# Edits to a minibinder against Botrytis Asp-hemolysin

The binder covers a patch of strands and adjoining loops on Botrytis Asp-hemolysin, where small hydrophobic side chains lie beside a glutamate and several polar groups. All structures and changes in binding described here are computed, not measured.

Target sequence: MPGNQLDGYGDWVVLHIINSMMSAQIEIKNVYLKHGKFHEMGNKDAEVSPATVNTYTIAPNTAKDIPSCGRASALYGTEGNVEVWAEGTKICKLFWSDPYSGNNDFQVQDYKMGPDSPYVVAVGDWNRSGGSLGNVHVEIAKKG

Starting binder, 64 residues: MSEEYIKKLLEYMRERSLIFRALFPGFTKEQLRKILRKFGGKYKGKDPNDIRPFLLAFFLDYFR

Here is the predicted structure of the unmutated complex.
């Protein structure tokens, strides 16, 4: 590649999903990856398929990492979404975009907070500027 | 329940929970003491490793 581009791996995110519910398991569903790849934590060369991520569960009072990065030879970075489900109900959709060039973005979509929803979602800090999104903490709890 | 325990528990929640920090940034020891006095018996018999999810459930229900 011209310009000595190792930078596909420099466009990365780790979804750090924290299940702060007492008894409900989180299920990851409807995984979509527009650009980039998922990989094993700590090893960007070890690709993980979207189908595998689509099987992930997160036990109560535990956390799980879902890392993704750009492909080594691609100029697109990583972009996609996953849905967070529990108890047969969609809680939200997590959208990330870490393009090869330009600003990053992270959104919690399809989330309803109100009297009819027992779930609460909070998102930690993430990097809007160029470079990696970083480790994005997402905590899910349930009203008692 | 000792004052030291209440202080440590409040510090633990502030440190470990994004939800707690976002929704209860001004939560005081006195408020925590009142909640624990009201609901403290309901924690009895629960797995100690579930303290964070248990307290979040009570906090969210108490302040809804």
């Amino acid at each position: 590649m011209p310009g000595n581009q190792l930078d596909g791996y420099g466009d990365w995110v780790v979804l750090h999903i924290i299940n702060s519910m007492m008894s409900a398991q989180i299920e990851i569903k409807n995984v979509y990856l527009k650009h980039g790849k998922f990989h094993e934590m700590g090893n960007k060369d070890a690709e993980v398929s979207p189908a595998t991520v689509n099987t992930y569960t997160i036990a109560p009072n535990t956390a799980k990492d879902i890392p993704s990065c750009g492909r080594a030879s691609a100029l697109y970075g990583t972009e996609g979404n996953v849905e967070v489900w529990a108890e047969g109900t969609k809680i939200c959709k997590l959208f990330w975009s870490d393009p090869y060039s330009g600003n990053n973005d992270f959104q919690v979509q399809d989330y309803k907070m109100g009297p009819d929803s027992p779930y609460v979602v909070a998102v930690g800090d993430w990097n809007r500027s160029g470079g990696s999104l970083g480790n994005v903490h997402v905590e899910i709890a349930k009203k008692g | 329940m000792s004052e030291e325990y209440i202080k440590k528990l409040l510090e633990y929640m502030r440190e470990r929970s994004l939800i707690f920090r976002a929704l209860f940034p001004g939560f005081t020891k006195e408020q925590l003491r009142k909640i624990l006095r009201k609901f403290g018996g309901k924690y009895k018999g629960k797995d100690p490793n579930d303290i964070r999810p248990f307290l979040l459930a009570f906090f969210l229900d108490y302040f809804r």

Every edit is to the binder and is made on the current lead, initially the starting design.

## R52D and P53Y

Carrying R52D and P53Y, the binder is predicted to be greatly impaired relative to the current lead. In helix 4, R52 forms a salt bridge with target E139 and hydrogen bonds with target S20 and N61, while P53 rests against target S20, M21, M22 and N61. The variant has no reliable pose; aspartate may repel the glutamate, and tyrosine may be too bulky.

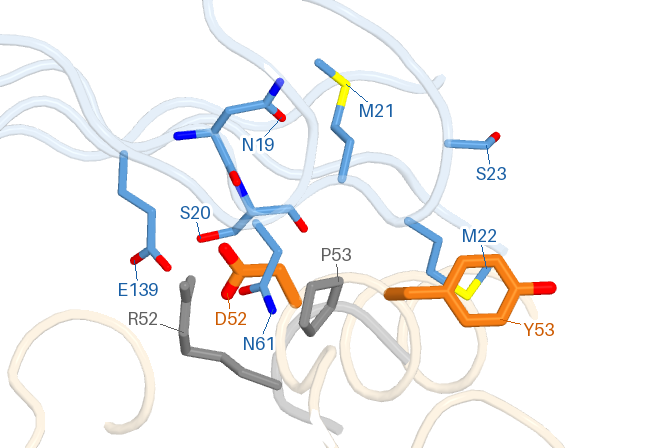
R52D and P53Y overlaid on the earlier pose near target S20, M22, N61 and E139, with old side chains gray, new ones orange and target residues blue. The close-ups each come from a single predicted structure, whose polar contacts are dashed; the description keeps to bonds found in a majority of the models.

## R52H and P53W

The predicted outcome for R52H and P53W, against the current lead, is a large loss. No dependable pose emerges. Histidine lacks arginine's reach and steady charge, and tryptophan probably crowds the proline's site.

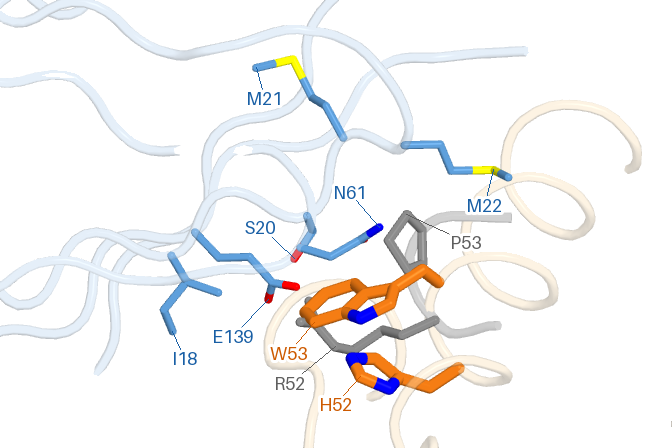
R52H and P53W near target S20, M22, N61 and E139.

## R16K and L18Y

Per the model, binding after R16K and L18Y falls far below the current lead's. Binder R16 has no lasting target contact, whereas L18, in helix 2, lies against target A122, G124, H137 and E139, also bonding to the last through its backbone. The variant's placement is uncertain, with the larger, more polar tyrosine the likelier cause.

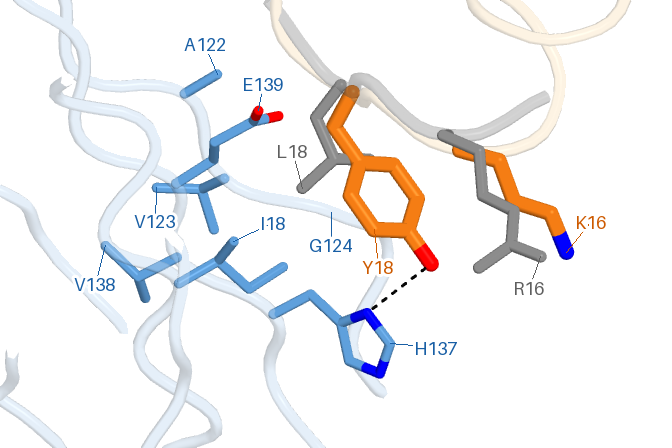
R16K and L18Y near target A122, G124, H137 and E139.

## L18E and I19V

The L18E and I19V variant, set against the current lead, is predicted to bind much more weakly. Binder I19 covers target V120, A122, E139, I140 and A141, and shares L18's backbone bonding to that glutamate. Valine shortens it, while E18 would bring like charge near target E139. No pose is trustworthy.

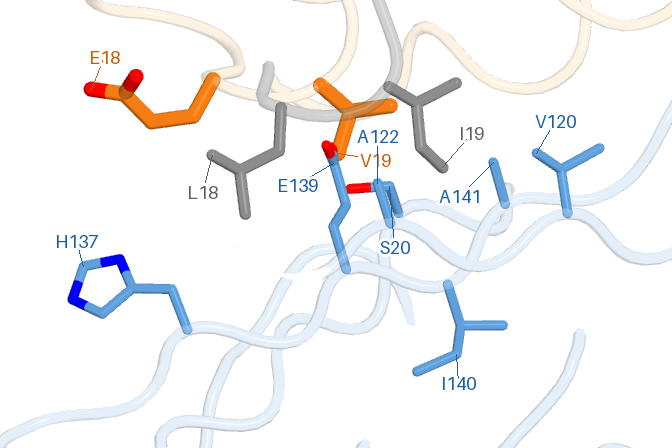
L18E and I19V overlaid on the earlier pose near target V120, A122 and E139.

## S17L and A57V

With S17L and A57V, predicted binding is far poorer than the current lead's. The binder's loop residue S17 hydrogen-bonds to target E139, and A57, in helix 4, bonds backbone to backbone with target G144. The model cannot place the variant reliably. Leucine removes the hydroxyl, and branched valine may hinder close backbone approach.

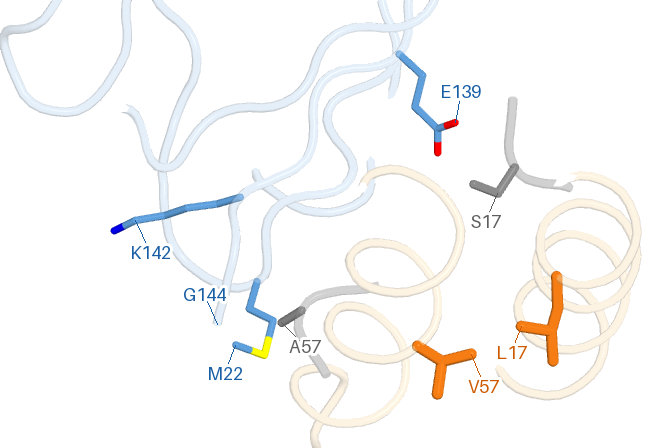
S17L and A57V overlaid on the earlier pose near target M22, E139 and G144.

## I19V and D50Q

For I19V and D50Q, the computed outcome against the current lead is a gain. Binder V19 keeps the backbone bond and packs against target V120, E139 and A141, a smaller footprint than isoleucine's. Binder position 50 only grazes target N61, before and after. These contacts leave the gain unexplained, but valine's acceptance points to L18E in the earlier pairing. Both edits are carried forward.

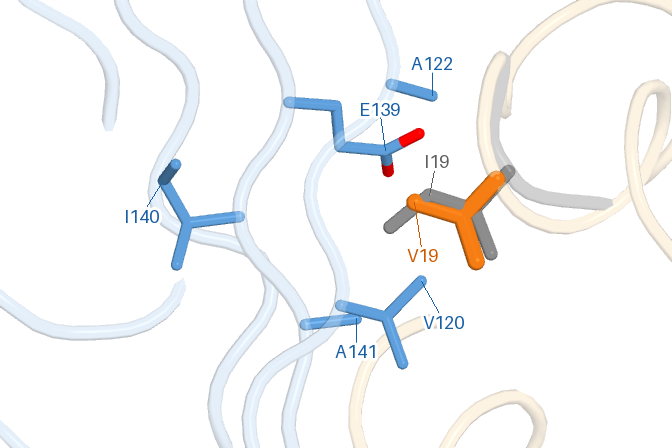
I19V near target V120, A122, E139 and A141.

## L23Y and D61K

After L23Y and D61K, modelled binding moves upward from the current lead. In helix 2, L23 scarcely reaches target V120, whereas Y23 packs against both V120 and M113 of the target, plausibly burying more hydrophobic surface. Binder K61 keeps aspartate's contact with target G144, and its positive charge may suit that chain end. Either edit could be responsible, and both are kept.

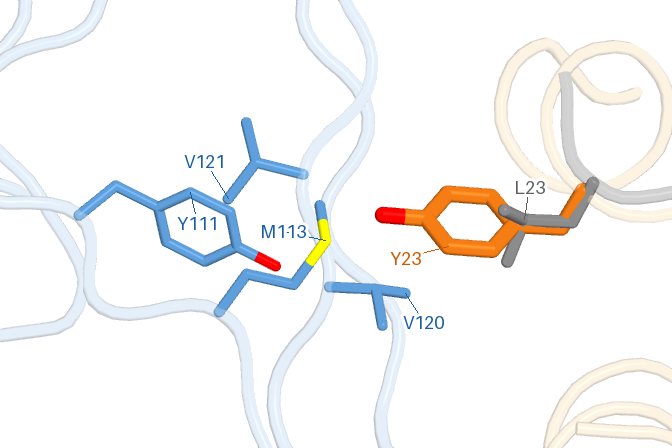
L23Y near target M113 and V120.

## R52M and L60V

The R52M and L60V variant is a much weaker predicted binder than the current lead. Binder M52 merely brushes target N61, losing arginine's salt bridge and both hydrogen bonds. In helix 4, the shorter V60 retains target K143 but loses V120. Polar anchoring and hydrophobic packing thus recede together.

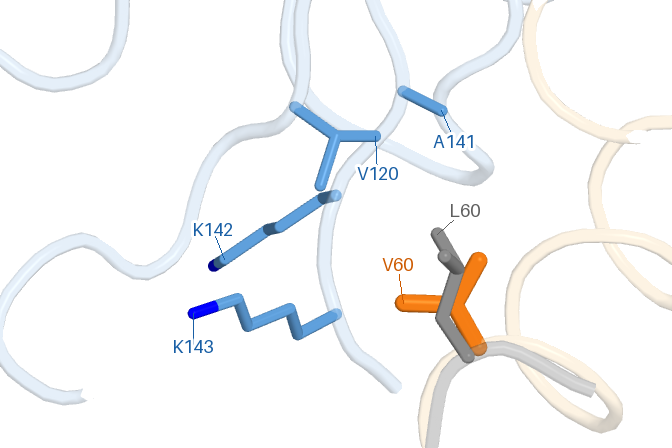
L60V near target V120, A141 and K143.

## A22E and A57E

Carrying A22E and A57E, the binder is expected to be weaker than the current lead. Binder position 22, in helix 2, goes from grazing target A122 to grazing V121 as well. Binder E57 still touches target M22 and G144 but loses alanine's backbone bond, and binder L56 leaves target A141. The longer side chain may displace helix 4.

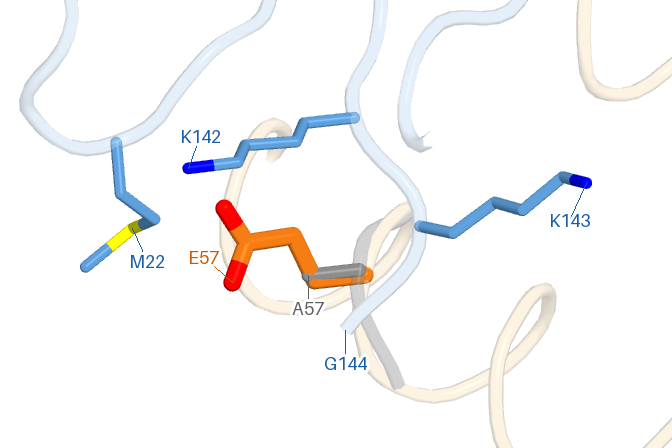
A57E near target M22 and G144.

## A22K and F59V

The predicted outcome for A22K and F59V, relative to the current lead, is a large gain. Binder K22 only skims target V121 and A122, and position 59 has no persistent target contact as either residue. Elsewhere, binder K61 acquires a hydrogen bond to the backbone of target G144. The effect may be indirect, since the edited residues' contacts do not explain it. Both edits join the lead.

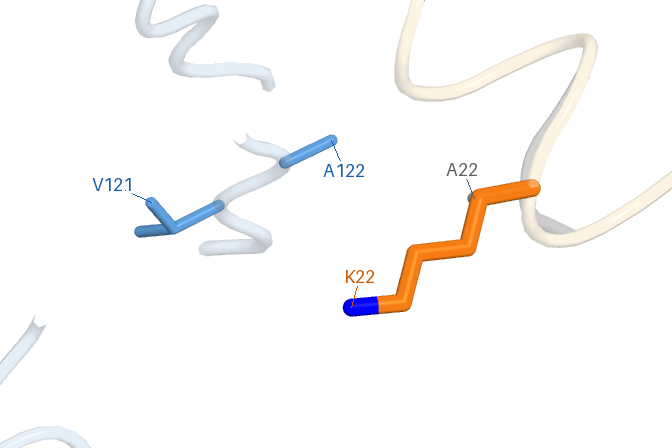
A22K near target V121 and A122.

## S17R and Y23V

Per the model, S17R and Y23V move binding sharply downward from the current lead. No credible pose remains. Arginine could in principle pair with target E139 but may not fit serine's place, and valine is probably too short to span target M113 and V120 as tyrosine does.

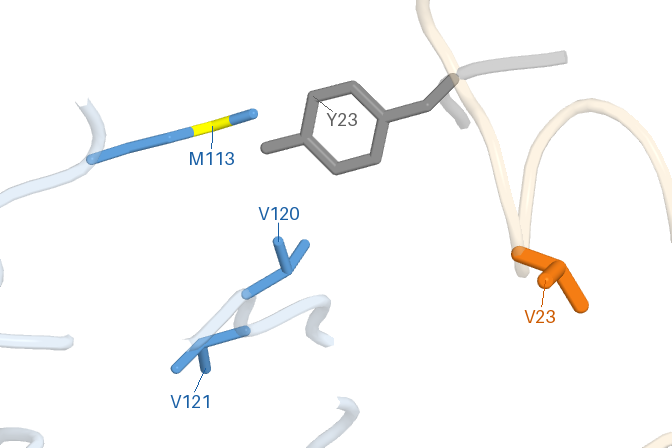
Y23V overlaid on the earlier pose near target M113 and V120.

## P53N and A57G

The P53N and A57G variant, set against the current lead, is predicted to bind far less well. Binder N53 adds a hydrogen bond to target N61 but gives up target M21. Binder G57 keeps the backbone bond yet loses target M22. Binder L18 also loses a contact with target V123, and binder N49 its backbone bond to target N61. One new bond apparently cannot offset these losses.

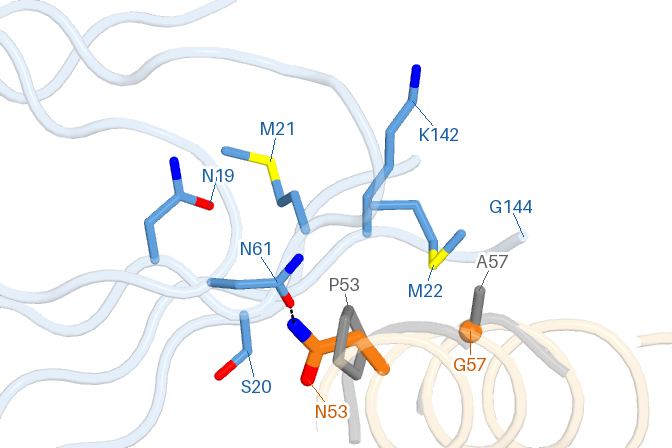
P53N and A57G near target M21, M22, N61 and G144.

## L18E and A57G

Bearing L18E and A57G, the binder is severely impaired in predicted binding relative to the current lead. Its position on the target is unresolved. Glutamate again replaces leucine's hydrophobic contact with a charge near target E139, while glycine removes the methyl against target M22 and may loosen helix 4.

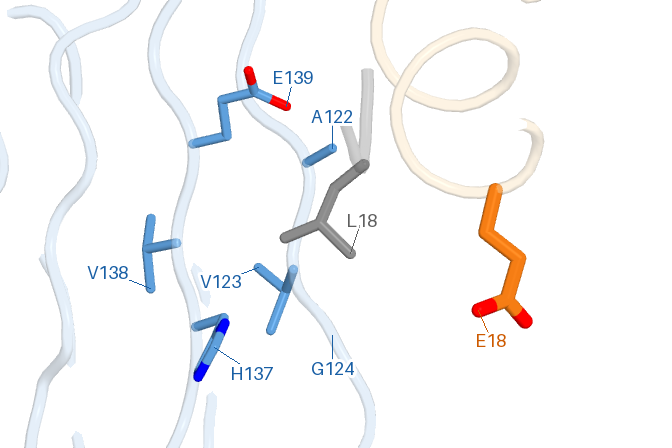
L18E overlaid on the earlier pose near target A122, H137 and E139.

## N49F and L56A

The computed result for N49F and L56A, against the current lead, is a heavy loss. In helix 4, N49 bonds through backbone to target N61 and L56 packs against target A141; neither replacement holds a steady contact. Binder R52 and K61 also lose their bonds to target N61 and G144, respectively, and binder P53 leaves target M21, suggesting that the whole helix shifts.

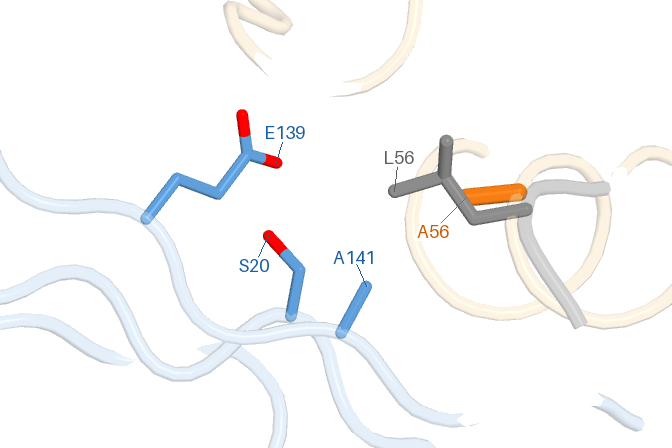
L56A near target S20, E139 and A141.

## L18H and L56E

Following L18H and L56E, modelled binding drops far below the current lead's. The model finds no convincing pose. Both edits put polar groups where leucines pack, around target A122 and A141, and burying them is probably costly.

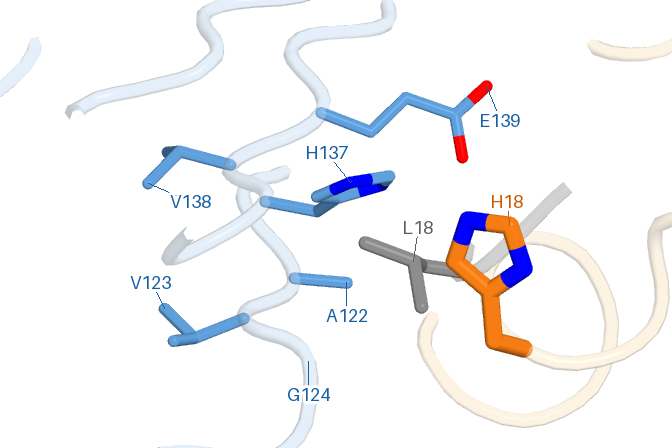
L18H overlaid on the earlier pose near target A122, H137 and E139.

## Y23E and L60F

The Y23E and L60F variant is expected to bind much more weakly than the current lead. Its pose is again uncertain. Glutamate is a poor chemical match for target M113 and V120, and phenylalanine may overfill leucine's place against target V120, A141 and K143.

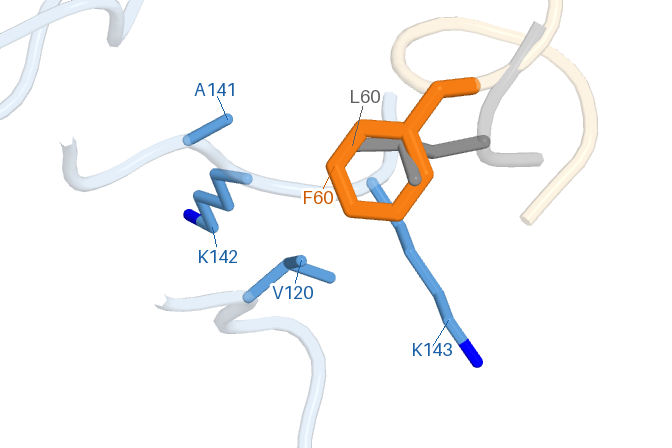
L60F overlaid on the earlier pose near target V120, A141 and K143.

## Final design and target preferences

The best design carries I19V, A22K, L23Y, D50Q, F59V and D61K. It is predicted to bind far better than the start, with a confidently modelled interface.

Final binder: MSEEYIKKLLEYMRERSLVFRKYFPGFTKEQLRKILRKFGGKYKGKDPNQIRPFLLAFVLKYFR

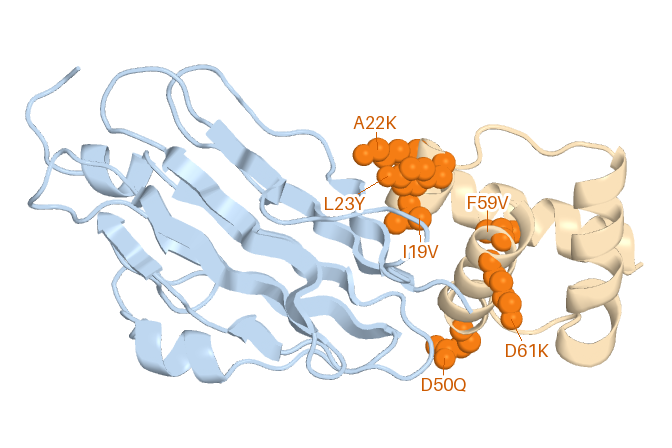
The final complex, with the target pale blue, the binder pale orange and side chains that differ from the start as orange spheres.

Because the edits come in pairs, individual preferences are inferred. The predictions favor a polar anchor on target E139, formed by binder S17, R52 and the backbones of positions 18 and 19. Around it, they favor aliphatic side chains: leucine at binder positions 18, 56 and 60 and valine at 19, covering target V120, A122 and A141. Binder Y23 extends this packing to target M113.

They also favor compact P53 and A57 on the binder against target M22, N49 beside target N61, and K61 bonding to target G144. Binder K22, Q50 and V59 accompany gains with little or no direct contact. The changes to avoid are replacing R52 or S17, making the packing leucines polar, shortening Y23, L56 or L60, and adding bulk at binder positions 18, 53, 57 or 60.